Mutating a minibinder against a chemoreceptor zinc-binding domain

A histidine supplies the only aromatic ring in a largely helical site on the chemoreceptor zinc-binding domain-containing protein of Lampropedia hyalina. A 90-residue minibinder faces this site with its second and third helices.

Target sequence: MAGKAFFLQRMNEHIRYLNRINASLDNEGDFCGSSHTECKLGAWIYGEGSVLIEECGEEAKAIFEKLKVEHQAFHEISHKALEFSSAGDNKAAQLQNTAMHKLSNQLIQLLMKLEDATVHCEAGQ

Starting binder: EEEEEEEEEEFDEELRRLVKEIRRAAKDPEIREQAEQLVENFREAFRKIRARAKRSEGGDYLREDATFLRFEMKRVMEEILKRVIRSDRR

In silico complex, binder last:
């Protein structure tokens, strides 16, 4: 793994996804979301990351599993927000949007913890 | 309220200071670019949360959640930037 900026890149990609969803909820964009396996963070989680993390110890694996679960939940909630918005249920869409932002903060914290936990193995390098 | 607006302005100024510190301290161009992009992406998200909280016609709990979320996002962003600065100094 060559980039020192790997986790920063994943954080940026996640926040850009969040901003695209927010723009759609404000009728300022046409982004419909994507599956949790198709974004770059998801592609890493279900691809190279799942292999590399096996060499990083139990703490890193536990953080990785939490990241996987919460990342999937974020994508599911983002789709719900778009669905409620399309149905004209703005209050339900707002509740999902608040949950999205809470999960985003947790995901970012998990990425920081994962970076710390993988400094000594190839997943963090 | 008036405290929230002052806190927002202080956060924006603190972010600008941290970006200048990253530009001075971060020698890796990729780290610097990604950290600057992260600042801008968070600022956009923060503005959207604030705008939604002001437009909310829902119950008071939606407004309270939005207020708490803005505060939490501010803390997360500050921690990330400080970690980037510390990590790159090594």
């Amino acid at each position: 793994m060559a980039g020192k900026a790997f986790f920063l890149q994943r954080m940026n990609e996640h926040i850009r996804y969040l901003n695209r969803i927010n723009a759609s909820l404000d009728n300022e964009g046409d982004f419909c979301g994507s599956s949790h396996t198709e974004c770059k963070l998801g592609a890493w989680i279900y691809g190279e990351g799942s292999v590399l993390i096996e060499e990083c110890g139990e703490e890193a694996k536990a953080i990785f599993e939490k990241l996987k679960v919460e990342h999937q939940a974020f994508h599911e909630i983002s789709h719900k927000a778009l669905e409620f918005s399309s149905a004209g249920d703005n209050k339900a869409a707002q509740l999902q949007n608040t949950a999205m932002h809470k999960l985003s903060n947790q995901l970012i914290q998990l990425l920081m913890k994962l970076e710390d936990a993988t400094v000594h193995c190839e997943a963090g390098q | 309220e008036e405290e929230e607006e002052e806190e927002e302005e202080e956060f924006d100024e603190e972010l600008r200071r941290l970006v200048k510190e990253i530009r001075r301290a971060a020698k890796d161009p990729e780290i610097r670019e990604q950290a600057e992009q992260l600042v801008e992406n968070f600022r956009e998200a923060f503005r959207k949360i604030r705008a939604r909280a002001k437009r909310s016609e829902g119950g008071d709990y939606l407004r309270e959640d939005a207020t708490f979320l803005r505060f939490e996002m501010k803390r997360v962003m500050e921690e990330i930037l400080k970690r980037v600065i510390r990590s790159d100094r090594r």

All structures here are predicted, and effects on binding are judged from those models rather than measured. Mutations are always in the binder, and each design is built on, and compared with, the best design so far.

Can I order Q34H, N41Y and E44L together without worrying about losing binding? No, predicted binding drops sharply. On binder helix 2, positions 34 and 41 lose their side-chain hydrogen bonds to target Asn12, and Leu44 hardly reaches target Asn19. Tyr41 bonds to target Arg16, while binder Gln37 stops doing so. Disruption of this polar network may explain the drop, though no single mutation can be blamed.

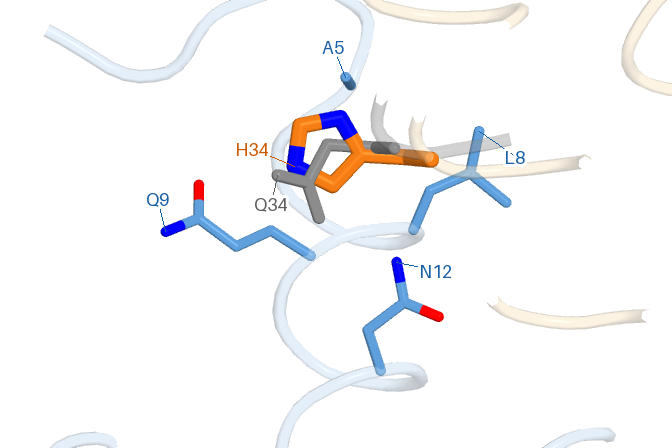
Q34H beside target Ala5, Leu8, Gln9 and Asn12, with the old side chain gray, the new one orange and target residues blue. Each close-up shows one of several predicted models, with close polar atoms joined by dashes; the description keeps to bonds found in a majority of the models.

Is binding diminished in the A35L, R52A and I80T variant? Yes, it is predicted to be. Binder Leu35 gains contact with target Leu8, but removing Arg52 costs a salt bridge to target Asp26 and a hydrogen bond to Asn97. On helix 3, the more polar Thr80 keeps target Met11 but lets go of Ile108 and Met112. The starting binder stays in place.

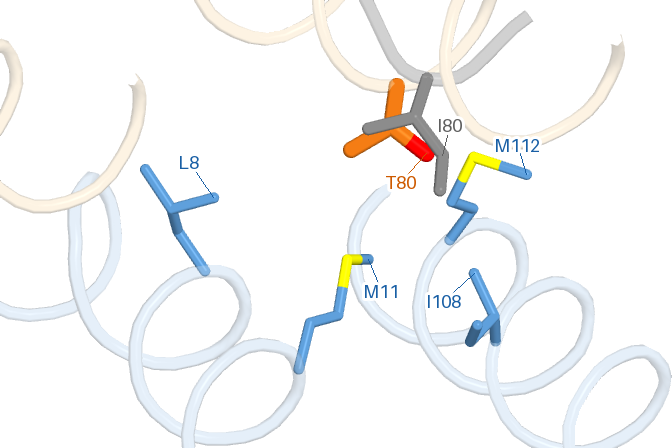
I80T with target Leu8, Met11, Ile108 and Met112.

Do A25Y, A45S and V76I make a stronger binder, a weaker one, or no change? A stronger one is predicted, and this becomes the best design so far. Binder Ser45 trades a backbone hydrogen bond with target Asn19 for a bond to His101, a suitable partner for its hydroxyl. Ile76 lies against target Asn105 and Gln109, where valine met Ile108 and Gln109. Binder Tyr25, on helix 1, makes no lasting target contact.

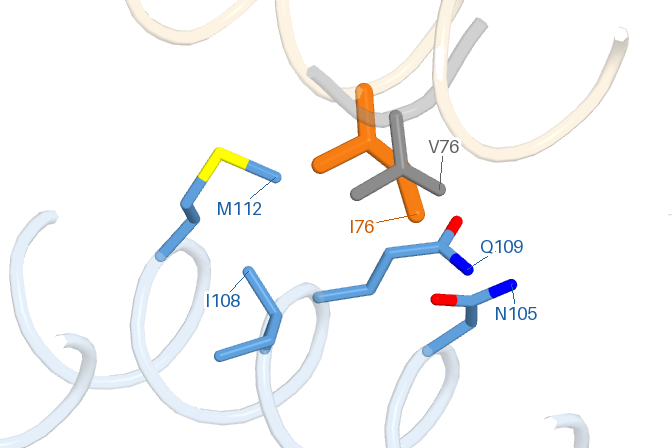
V76I with target Asn105, Ile108, Gln109 and Met112.

Can I add N41L, K48Y and I49A without losing binding? Yes, predicted binding holds steady, but without a gain the mutations are not kept. Leu41 replaces a hydrogen bond to target Asn12 with packing against Asn12 and Arg16. Tyr48 exchanges salt bridges to target Asp26 and Glu28 for contact with Ala23 and Asp26, while Ala49 largely loses target His101. Gains and losses may cancel.

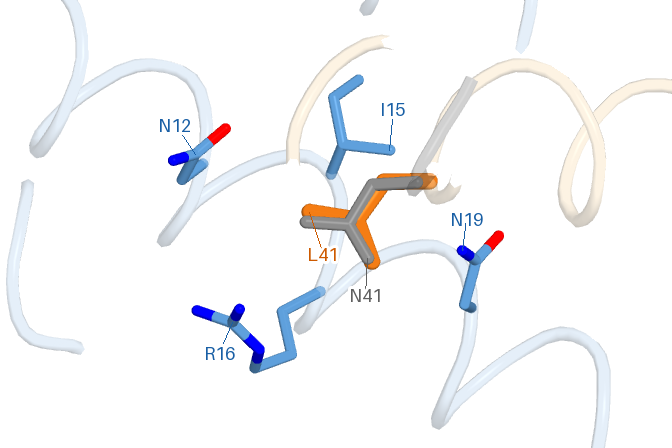
N41L with target Asn12, Ile15, Arg16 and Asn19.

Is binding reduced by K48P, D65E and I80F? No, it is predicted to be about the same. Pro48 still meets target Asn22 but forms neither of lysine's salt bridges, suggesting that those are dispensable. Glu65 preserves the charge pairing with target Lys102, and Phe80 rests on target Leu8, which isoleucine only grazed. None is carried forward.

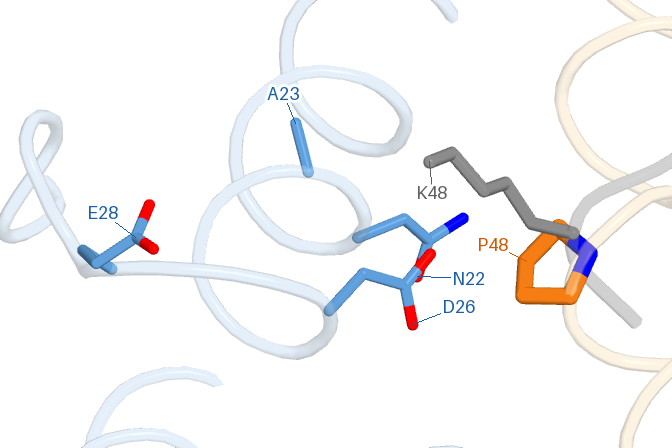
K48P with target Asn22, Ala23, Asp26 and Glu28.

Where does the design with K48Y, R52N and I80V belong: stronger, weaker or unchanged? Stronger, by prediction, making it the best design so far. Tyr48 gives up lysine's salt bridges to spread over target Asn19, Asn22, Ala23 and Asp26 and hydrogen-bond to Glu28. Asn52 leaves target Asp26 and bonds to Thr98 and the backbone of Gln94. Binder Val80, like the isoleucine it replaces, makes little contact. Since K48Y also appears in an earlier neutral design, its companions probably matter.

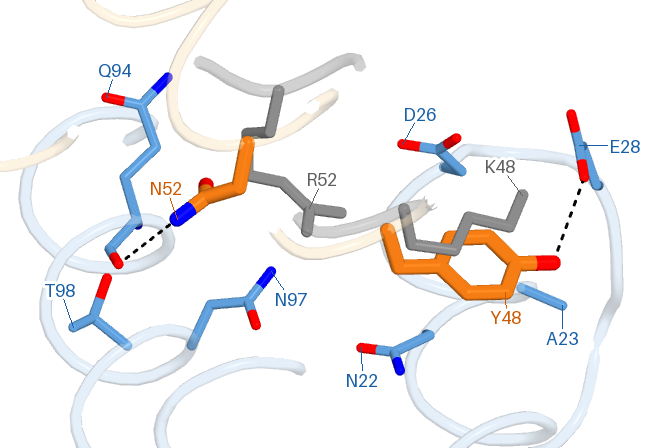
R52N and K48Y with target Asn22, Ala23, Asp26, Glu28, Gln94, Asn97 and Thr98.

Is it safe to order I31V, Q37E and N41L? Yes, binding is expected to stay level. Val31 covers target Lys4 and Ala5 as isoleucine did. Glu37 turns a hydrogen bond with target Arg16 into a salt bridge, while Leu41 again swaps its bond to target Asn12 for packing. The set brings no net gain and is left behind.

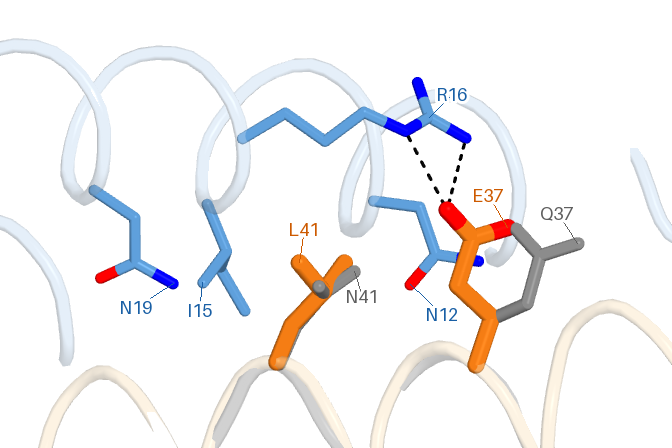
N41L and Q37E with target Asn12, Ile15, Arg16 and Asn19.

Does binding suffer with Q34H, L38F and E72D? No, modelled binding is undiminished, though no better. Phe38 reaches beyond target Met11 to the nonpolar Leu8, Ile15 and Ile108. His34 bonds through its side chain to target Gln9 instead of Asn12, and the shorter Asp72 loses hydrogen bonds to target Asn105 and Gln109. Extra packing may offset that loss, and the best design so far stands.

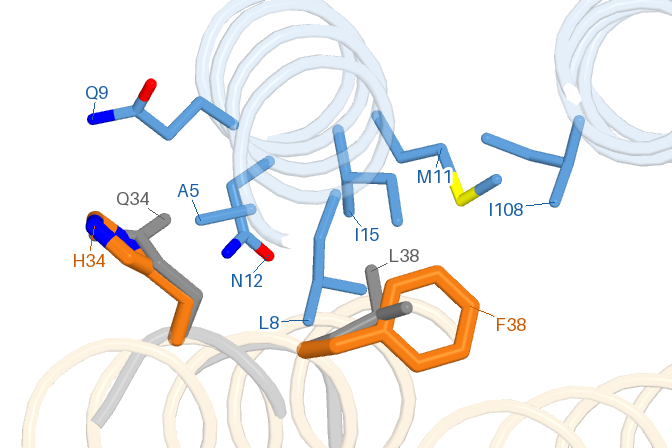
L38F and Q34H with target Leu8, Gln9, Met11, Asn12, Ile15 and Ile108.

Is the I31V, N41L and Y48Q variant stronger, weaker or unchanged? It is predicted to be weaker and is dropped. Gln48 hydrogen-bonds to target Asn22 but loses tyrosine's contacts with Ala23, Asp26 and Glu28. Binder Ser45 and Asn52 also lose their bonds to target His101 and Gln94, respectively. The other two mutations make the same contacts as when they were tolerated alongside Q37E, so suspicion falls on Y48Q.

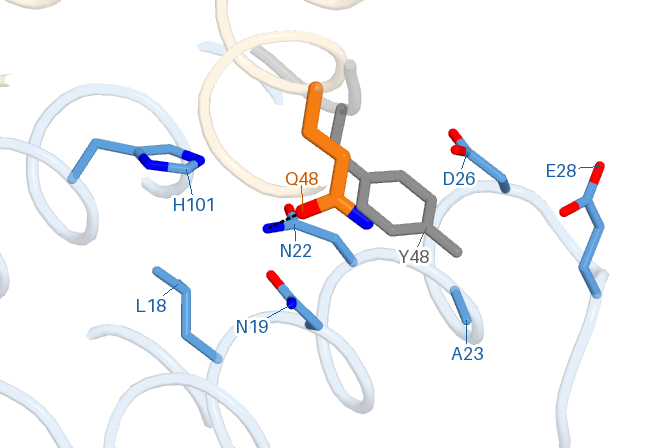
Y48Q with target Asn19, Asn22, Ala23, Asp26, Glu28 and His101.

Can I introduce L38V, E44D and L69I without sacrificing binding? Yes, predicted binding is about the same. The smaller Val38 loses target Met11, and Asp44 scarcely reaches target Asn19. On helix 3, Ile69 adds contact with target Thr98 and a backbone hydrogen bond to Asn105, perhaps compensating. These mutations are not retained.

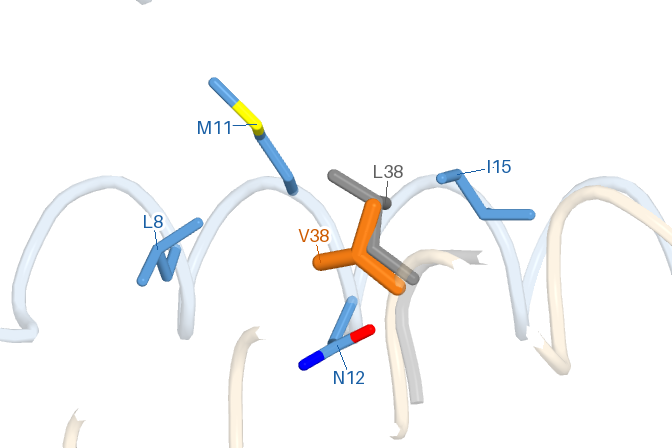
L38V with target Leu8, Met11, Asn12 and Ile15.

Is binding diminished by I31L, A35T and R75I? No, it is expected to hold, leaving the best design so far in place. Leu31 keeps the contacts with target Lys4 and Ala5, and Thr35, like alanine, only brushes target Leu8. Ile75 cannot make arginine's hydrogen bond to target Gln109, so that bond appears optional.

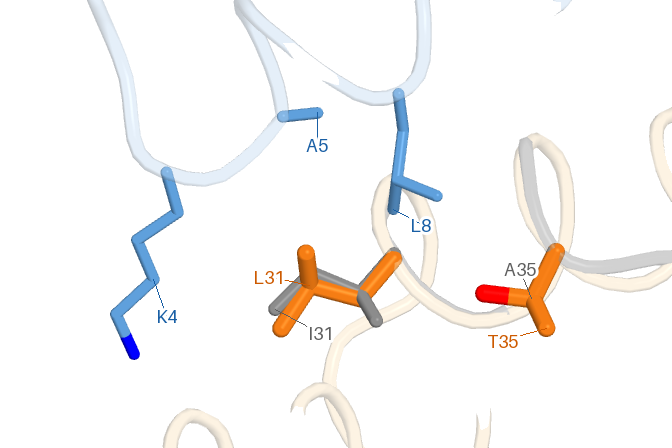
I31L and A35T with target Lys4, Ala5 and Leu8.

Do L38Q, L62F and M73Q strengthen binding, weaken it or leave it alone? They weaken predicted binding and are discarded. Gln38 keeps its backbone bond to target Asn12 but no longer packs against Met11 or Asn12. Phe62 shifts from target Thr98 to Gln94 and Leu95, and binder position 73 stays marginal. Valine at 38 also lost target Met11 in a neutral design, so glutamine's polarity beside a nonpolar patch is a likelier cause than that loss alone.

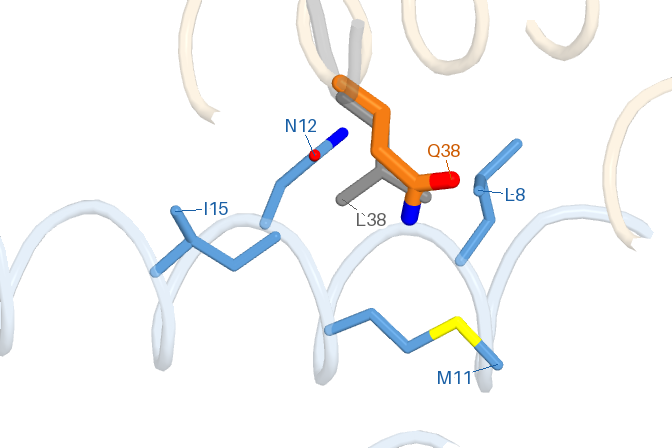
L38Q with target Leu8, Met11, Asn12 and Ile15.

Can I order Q34R, A51L and V80M and keep binding? Yes, computed binding stays level. Arg34 preserves glutamine's packing and hydrogen-bonds to target Gln9, while binder Glu30 loses its bond to that residue. Met80 reaches target Leu8, and Leu51 remains at the fringe of target Asp26. With no net benefit, none is adopted.

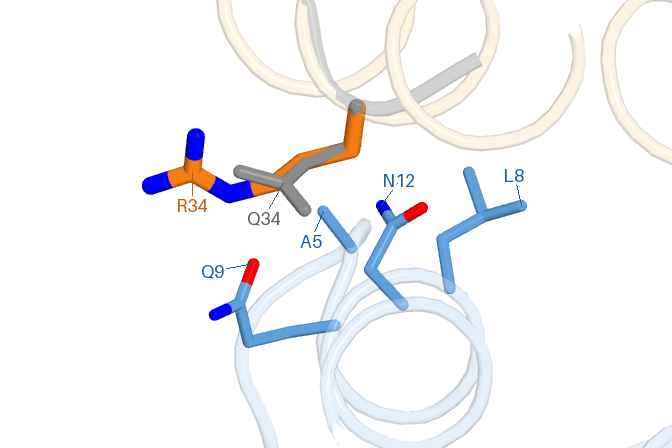
Q34R with target Ala5, Leu8, Gln9 and Asn12.

Is binding lower in the Q37D, E44W and N52V variant? Yes, it is predicted to fall, so the design is set aside. Val52 still touches target Asn97 but cannot supply asparagine's hydrogen bonds to Gln94 and Thr98. Trp44, despite its size, makes little contact with target Asn19, and binder Tyr48 loses its bond to target Glu28. A salt bridge from Asp37 to target Arg16 apparently does not compensate.

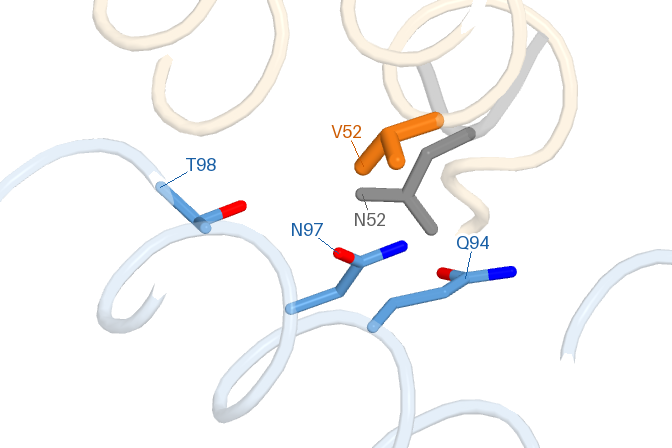
N52V with target Gln94, Asn97 and Thr98.

Which bin fits S45A, Y48D and R55A: stronger, weaker or no change? Weaker, according to the prediction, and none is kept. Asp48 hydrogen-bonds to target Asn22 and His101 but puts a negative charge near Asp26, just as R55A removes a salt bridge to that same residue. Ala45 also loses serine's bond to target His101. Charge repulsion plausibly contributes.

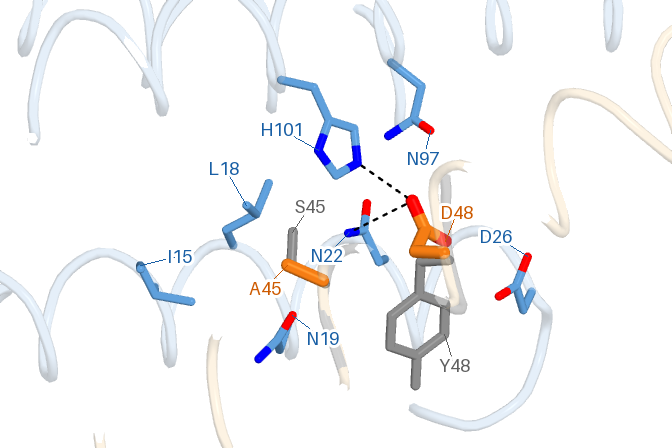
Y48D and S45A with target Asn19, Asn22, Asp26 and His101.

Can I make N41E, Y48N and D65W without losing binding? Yes, it is expected to hold steady, though without a gain to carry forward. Asn48 covers less of the target than tyrosine but hydrogen-bonds to its Asn19. Glu41 gains a salt bridge to target Arg16 and a side-chain bond to Asn19, while Trp65 stays against target Thr98 and Lys102 without a salt bridge. Tyrosine is thus replaceable here, possibly because binder Glu41 compensates.

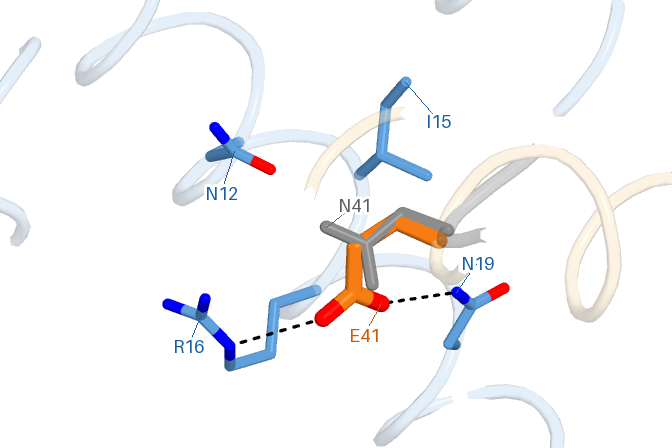
N41E with target Asn12, Ile15, Arg16 and Asn19.

Is binding diminished with Y48E, D65N and I76M? Yes, modelled binding declines. Glu48 packs only against target Asn22 and again brings a negative charge close to Asp26. Asn65 reduces the salt bridge with target Lys102 to a hydrogen bond, and Met76 adds contact with target Ile108. Since the neutral D65W design also lacks that bridge, binder position 48 is the likelier cause.

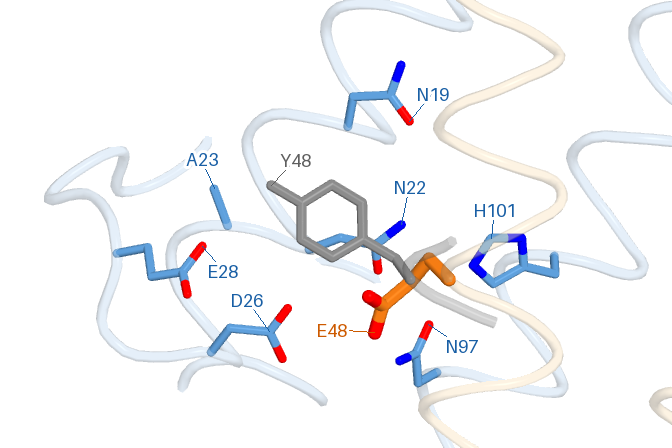
Y48E with target Asn19, Asn22, Ala23, Asp26 and Glu28.

The best design overall carries A25Y, A45S, K48Y, R52N, V76I and I80V. It has a confidently modelled interface and is predicted to bind better than the start.

Final sequence: EEEEEEEEEEFDEELRRLVKEIRRYAKDPEIREQAEQLVENFRESFRYIRANAKRSEGGDYLREDATFLRFEMKRIMEEVLKRVIRSDRR

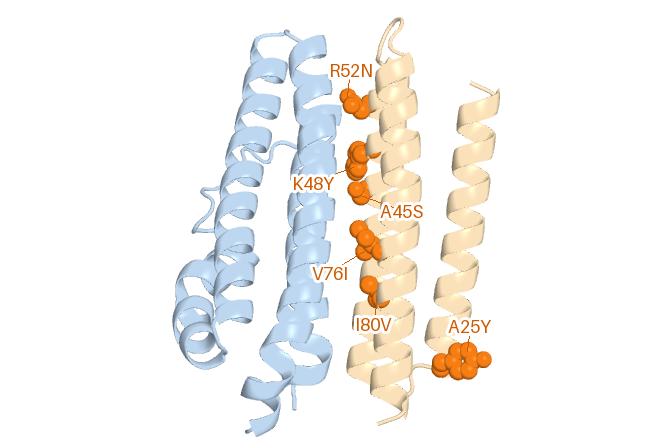
The final complex, with the target pale blue, the binder pale orange and side chains that differ from the start as orange spheres.

The predictions favor a binder whose helix 2 matches the target's alternating polar and nonpolar patches, although each preference is inferred from mutations made in groups. Binder position 38 suits a hydrophobic side chain near target Met11. Positions 34, 37 and 41 engage the region around target Asn12 and Arg16 and accept several substitutions. Farther along, the favored combination is serine at 45 for target His101, tyrosine at 48 across the Asn22 patch, and hydrogen-bonding asparagine at 52 for Gln94 and Thr98. On helix 3, nonpolar side chains suit binder positions 69, 76 and 80, facing the target from His101 to Met112.

The predictions argue against an acid at binder position 48 beside target Asp26, a small nonpolar residue at 52, and glutamine at 38. They are least favorable to the combination of tyrosine at 41, histidine at 34 and leucine at 44, which strips hydrogen bonds from target Asn12 and Asn19.